Side-chain edits in a minibinder against an AraC effector-binding domain

The starting design is a 94-residue minibinder that lays one face of its beta sheet across helices of the target, an AraC effector-binding domain-containing protein from Bacillota. All structures and outcomes here are computed predictions, with no experimental measurement behind them.

Target sequence: MEVEIVERNAFTAIGKKRTFSVENDAQKEKISQFWQEANANGDAERINELAEFATIDGILGVCQRNGDKMDYYIAIESELTPPEDMEKLTIPASKWAIFKSVGPLPSSIQKVWGYIYSQWFQACNYTHGNAPELEVYTEGDTTATDYYSEVWIPVVEKD

Starting binder: MSISKEELAERVFDKIVEEIEGEFNVEFTRDVDSIRTFKAPGFQFVTFKVTTDEGKELTAIVDYIAYEDHVTVEVFVVDKDGDSVYPEFSFTIN

This is the structural model for those sequences.
């Protein structure tokens, strides 16, 4: 599995947020429902259209822990003023481990998440940084065997 | 539905045997002391190590969602680089 380590300045994203309790195992289903609703009601398309000089190629899933709750955003990199029904999020400067995912959703990206925490963190010289985790979904057929997505993990070098 | 990581790993291993051994002419043993759990925002996993009859060590990555009355499970059997060695499969625990 390919991993790239990059440093990146802070950037702004615009999109919609849902907040979930981290108390049970149902947050994954609720995140899936959030995407389903956003695709069906046109919000995902509206968010994608707000990209302005974006350097990240895709719609973002932004996962941020807030105490006993988790905020999840469907968002796009943008410096625009958000519409009334959307929010702005600043993603802090960070060193990122970027994991490439190839294959149909959801299985391809779920395998990448499993690898990161079960194997990569066990063998690498990094710990988890203090920034959100990102999923990057490129444009295309998400059921295709060559569909491309990414997972971005904020990292800090050990020592 | 509440399921322990030990019971989940046992059920998944039985499915690995059922889905993979005959199809690929391989036998597995599992390391019961290797079971690990990950809970992070947006995902939940259990992992454990298995070894083939030829001595190759692999990891089962178990992606699951626990509902009130059932558990849905997806299983990846991967090498040390995270690459699938056998086809992924899914099943439900009732």
């Amino acid at each position: 599995m390919e991993v790239e380590i990059v440093e990146r300045n802070a950037f702004t994203a615009i999109g919609k947020k849902r907040t979930f309790s981290v108390e049970n195992d149902a947050q994954k289903e609720k995140i899936s429902q959030f995407w389903q609703e956003a695709n069906a009601n046109g919000d995902a398309e509206r968010i994608n259209e707000l990209a302005e000089f974006a350097t990240i190629d895709g719609i973002l899933g932004v996962c941020q822990r807030n105490g006993d709750k988790m905020d999840y955003y469907i968002a796009i990199e943008s410096e625009l003023t958000p519409p009334e029904d959307m929010e702005k999020l600043t993603i802090p400067a960070s060193k990122w481990a970027i994991f490439k995912s190839v294959g149909p959703l959801p299985s391809s990206i779920q395998k990448v998440w499993g690898y990161i925490y079960s194997q990569w963190f066990q063998a690498c010289n990094y710990t988890h940084g203090n920034a959100p985790e990102l999923e990057v979904y490129t444009e295309g057929d998400t059921t295709a065997t060559d569909y491309y997505s990414e997972v971005w993990i904020p990292v800090v070098e050990k020592d | 539905m509440s399921i322990s990581k030990e019971e989940l790993a046992e059920r998944v291993f039985d499915k690995i045997v059922e889905e993979i051994e005959g199809e690929f002419n391989v036998e597995f043993t599992r390391d019961v002391d290797s079971i690990r759990t990950f809970k992070a925002p947006g995902f939940q996993f259990v992992t454990f190590k298995v070894t083939t009859d030829e001595g190759k060590e692999l990891t089962a990555i178990v992606d699951y969602i626990a509902y009130e009355d059932h558990v849905t499970v997806e299983v990846f059997v991967v090498d040390k680089d995270g690459d699938s060695v056998y086809p992924e499969f899914s099943f439900t625990i009732n």

Binder residues F38, F43, F45, I61, F76 and V78 cover the target's helical stretch from S107 to Q119. Alongside, binder D63, I65 and Y67 meet target K28 and E29, and binder P41 reaches from a loop to target C63 and M70. Each round is compared with the incumbent, the best design so far.

Round 1 makes E74D in the binder's fifth strand, where the glutamate hydrogen-bonds to target S107. Predicted binding is unchanged, and E74 stays. The shorter aspartate only grazes target K28 and Q110, but binder E88 picks up a bond to S107, which may compensate.

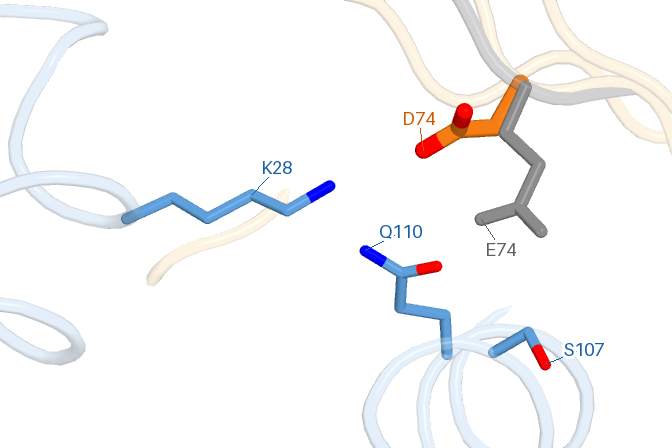
E74D near target K28, S107 and Q110, with the old side chain gray, the new one orange and target residues blue. Only one of the repeated predictions is pictured each time, with dashes for its possible hydrogen bonds; a bond that most other predictions lack is treated as absent in the text.

Round 2 tries F38V in the second strand, where the ring rests against target Y117 and S118. Predicted binding is greatly improved, and this becomes the incumbent. Valine touches the same pair, while binder K39 loses its salt bridge to target D25 and binder D63 loses contact with target Q110. The contacts do not explain the gain, though a smaller side chain may fit more easily against the helix.

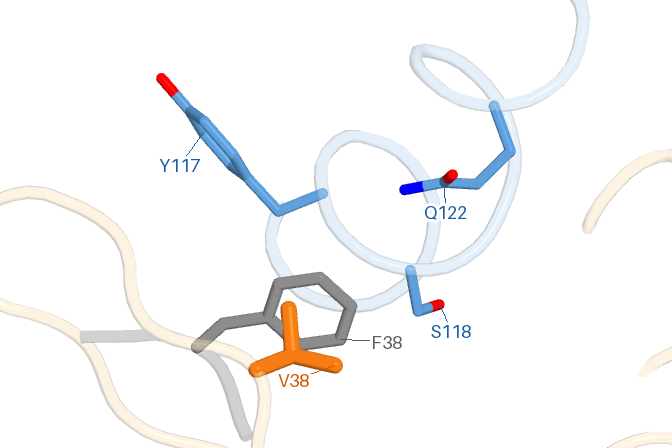
F38V beside target Y117, S118 and Q122.

In round 3, F43V replaces a third-strand ring lying against target W113. The edit is predicted to be damaging and is dropped. Valine still touches W113, so the cause is unclear; its beta-branched shape may sit poorly next to the loop.

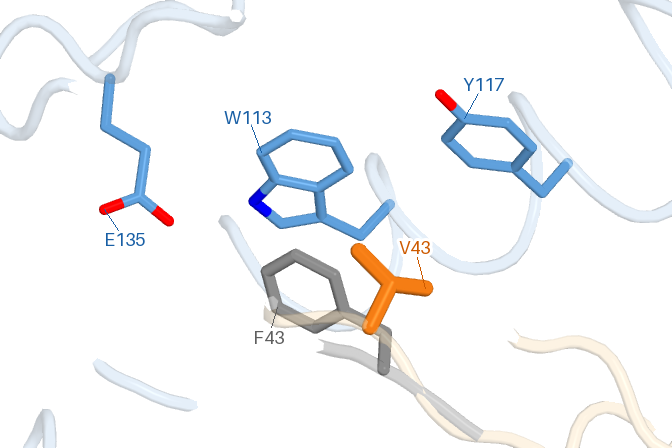
F43V with target W113, Y117 and E135.

Round 4 makes I61V in the fourth strand, where isoleucine covers target G114 and Y115. Predicted binding is sharply reduced, and I61 stays. The variant cannot be placed reliably on the target, so its contacts are unknown. Glycine leaves a hollow on a helix surface, and valine may be too short to fill it.

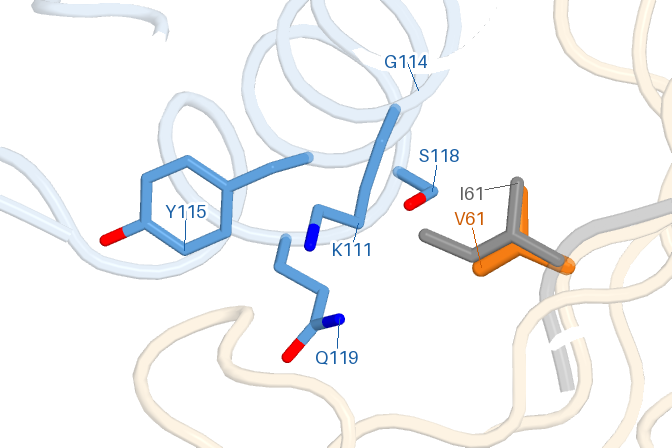
I61V facing target K111, G114, Y115, S118 and Q119.

Round 5 tries I61L at that same contact with target G114 and Y115. The swap is predicted to be tolerated, without displacing the incumbent. Leucine keeps the G114 contact but not Y115, and binder F45 gains one with target Q110. Leucine matches isoleucine in size, which suggests that bulk matters more here than branching.

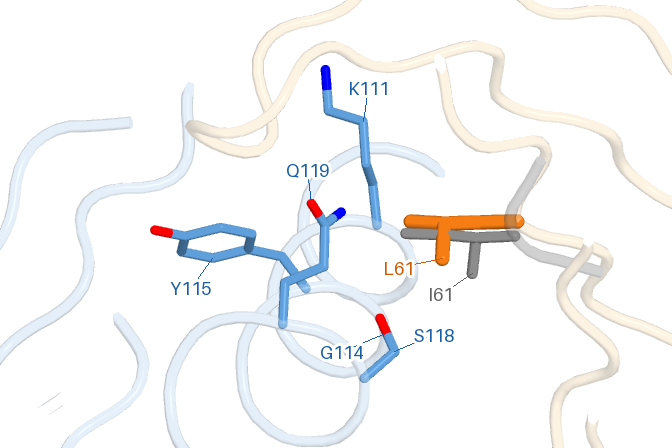
I61L facing target K111, G114, Y115, S118 and Q119.

Round 6 combines A40T/G42I. Binder A40 touches target Y117, while the loop residue G42 only skims target Q27, K28 and M70. Predicted binding is improved, and both edits carry forward. Threonine stays against Y117, and isoleucine nestles among target K28, I31, C63 and M70, although binder Q44 loses its packing against target D25. Filling this largely nonpolar patch is a plausible reason, but neither edit is tested alone.

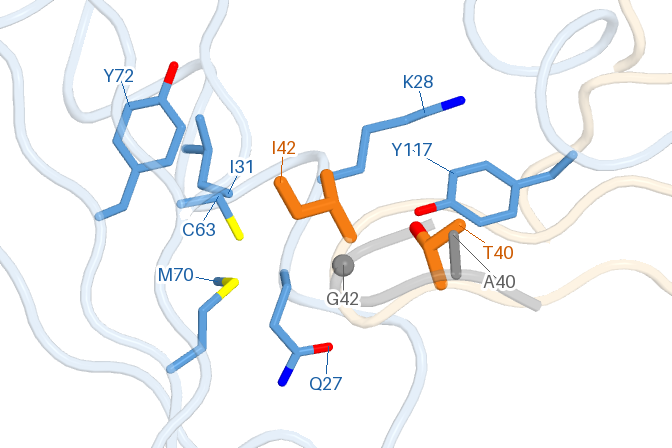
A40T/G42I among target K28, I31, C63, M70 and Y117.

Round 7 brings T59N to the fourth strand, where threonine touches and hydrogen-bonds to target Q119. This is predicted to be advantageous, and N59 joins the incumbent. Asparagine makes the same kinds of contact, so they leave the gain unexplained; its amide may offer better bonding geometry.

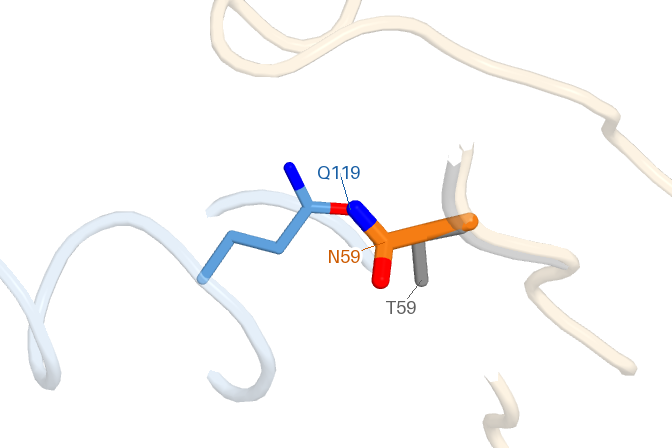
T59N next to target Q119.

In round 8, V38N replaces the valine lying against target Y117 and S118. Predicted binding holds level, so V38 remains. Asparagine hardly reaches either residue, and its neighbors shift: binder T40 and P41 gain contact with target W113 as binder F45 loses it. Being smaller than phenylalanine may count for more here than being hydrophobic.

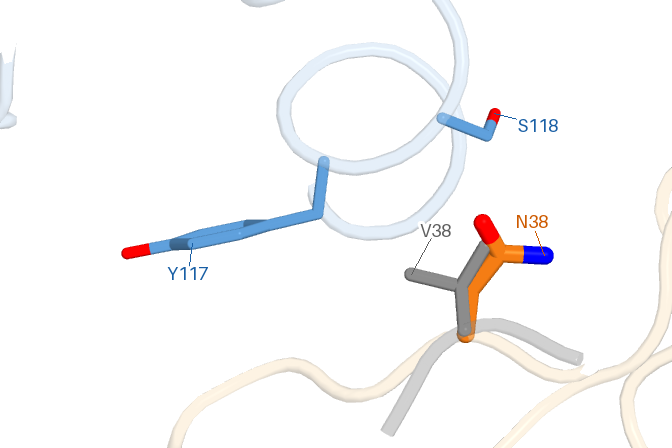
V38N beside target Y117 and S118.

Round 9 makes D81N in a binder loop that hydrogen-bonds to target M1, backbone to backbone. Predicted binding is unchanged, and the edit is set aside. The bond persists, as expected for one that uses neither side chain.

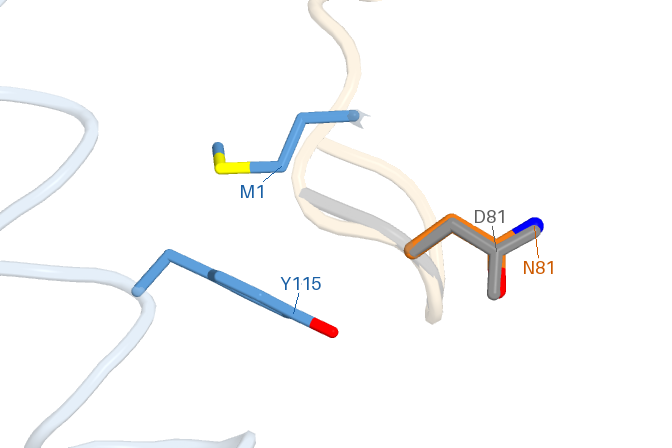
D81N near target M1 and Y115.

Round 10 tries F43G, removing a ring that now contacts target K28 and W113. Predicted binding is improved, giving a new incumbent. Glycine only brushes target D25, Q27 and K28, but the adjoining residues rearrange. Binder T40 reaches W113, and binder P41 gains a backbone hydrogen bond to Q27 and contact with target C63 while leaving target V22. Binder I42 gives up K28 and C63. Glycine's flexibility may let the loop settle in a way that neither phenylalanine nor valine allows, although valine was tried before the loop carried I42.

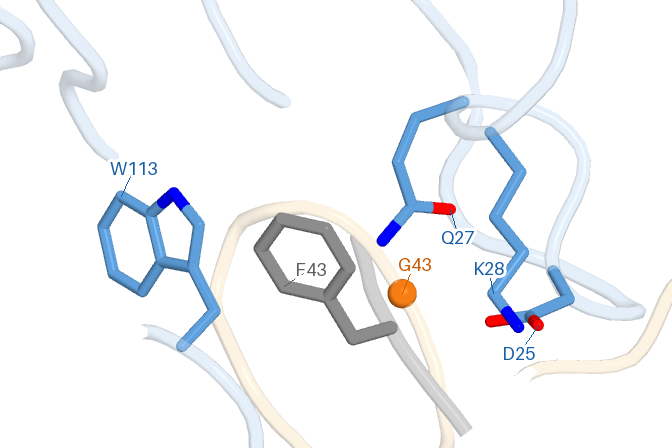
F43G with target D25, Q27, K28 and W113.

Round 11 pairs Q44K/D81N. Binder Q44 leans on target D25 and bonds through its backbone to D25 and K28, while binder D81 has its backbone bond to target M1. The pair is predicted to be tolerated, but is not kept. All those contacts survive, probably because they rely mostly on the main chain. Binder D63 adds a hydrogen bond to target Q110 and binder I65 meets K28, with no net benefit.

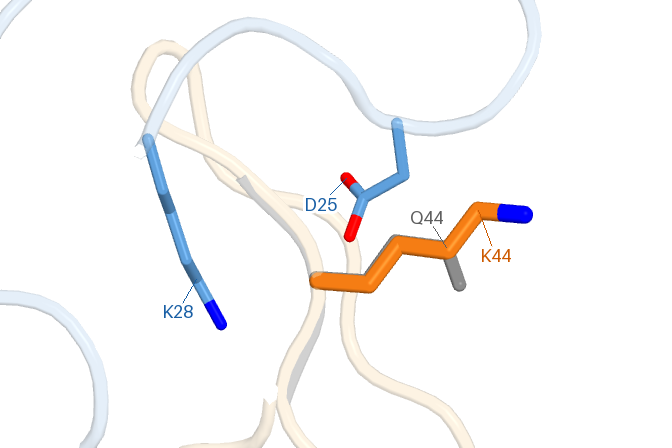
Q44K beside target D25 and K28.

Round 12 makes A66P/E74N. Binder A66 has no lasting target contact, and E74 hydrogen-bonds to target S107. Predicted binding is about the same, and the incumbent stands. Proline also stays clear of the target, and asparagine scarcely reaches S107. Binder I42 and F45 gain contacts with target K28, perhaps offsetting losses at target Q27, E29 and S107.

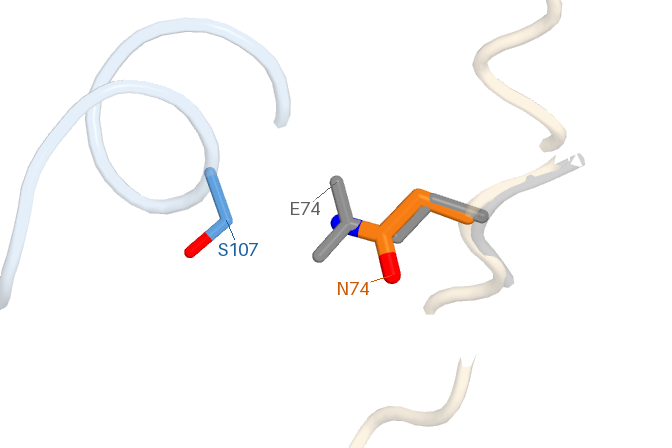
E74N next to target S107.

In round 13, K39V replaces a second-strand lysine that only grazes target Y117. With predicted binding unchanged, K39 stays. Valine is just as marginal a contact, so this side chain probably contributes little.

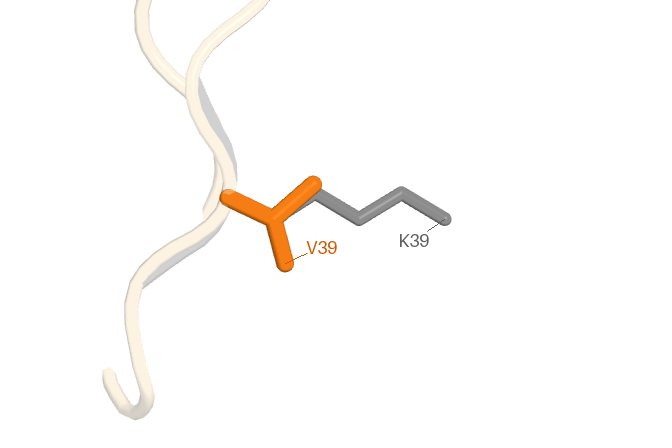
K39V, with no target residue close enough to draw.

Round 14 tries D83L in a loop, where the aspartate hydrogen-bonds to the backbone of target M1. The edit is predicted to be tolerated and is not carried forward. Leucine cannot make that bond and merely skims M1, while binder K80 gains a backbone bond to target Q119 that may make up the difference.

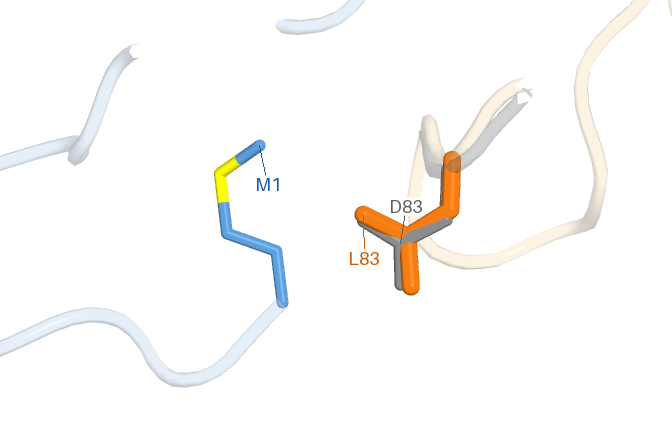
D83L near target M1.

Round 15 makes T37I at a second-strand position with no consistent target contact. Predicted binding is unchanged, leaving the incumbent in place. Isoleucine does not engage the target either, which likely explains the result, although binder D63 gains a hydrogen bond to target Q110.

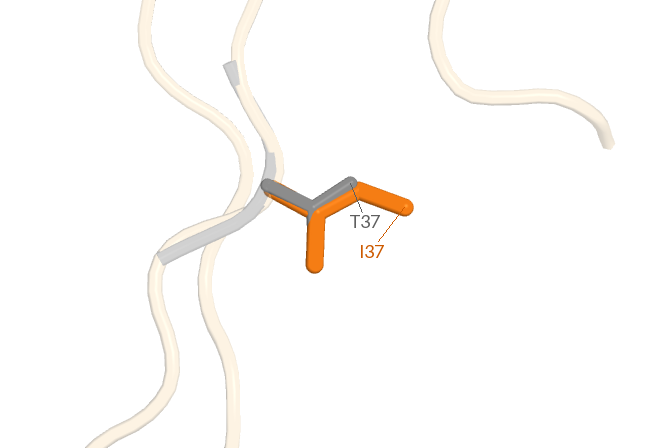
T37I, with no target residue near enough to show.

The best design of the series is the round 10 variant, F38V/A40T/G42I/F43G/T59N. Its predicted binding is greatly improved over the start, and its interface is modelled with confidence.

Final binder: MSISKEELAERVFDKIVEEIEGEFNVEFTRDVDSIRTVKTPIGQFVTFKVTTDEGKELNAIVDYIAYEDHVTVEVFVVDKDGDSVYPEFSFTIN

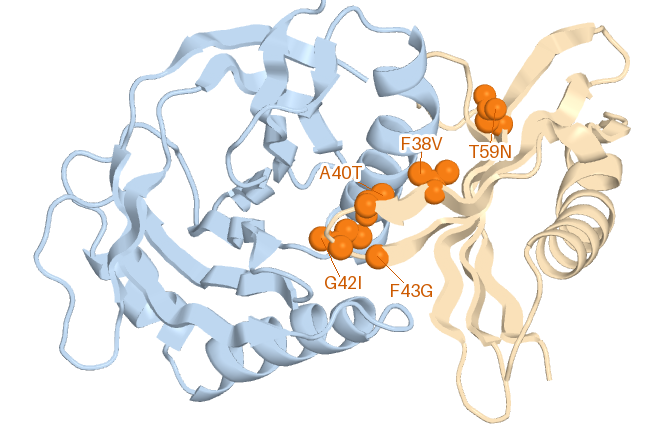
The final complex, with the target pale blue, the binder pale orange and side chains that differ from the start as orange spheres.

For this target, the predictions favor a largely nonpolar sheet face over the S107 to Q119 stretch. Binder position 61, opposite target G114, wants the bulk of isoleucine or leucine. Binder F45, F76 and V78 complete that face, and D63 forms a salt bridge to target K28, though none of these is varied. Position 38 does better with valine or asparagine than with phenylalanine, and position 59 prefers asparagine to threonine opposite target Q119. Around the loop, the favored combination is binder T40 and I42, against target Y117, W113 and I31, followed by glycine at 43.

The substitutions tried at binder positions 37, 39, 44, 66, 74, 81 and 83 make little predicted difference, even when a hydrogen bond is lost. What the predictions disfavor is shortening position 61 to valine, keeping phenylalanine at 38, and having either phenylalanine or valine at 43.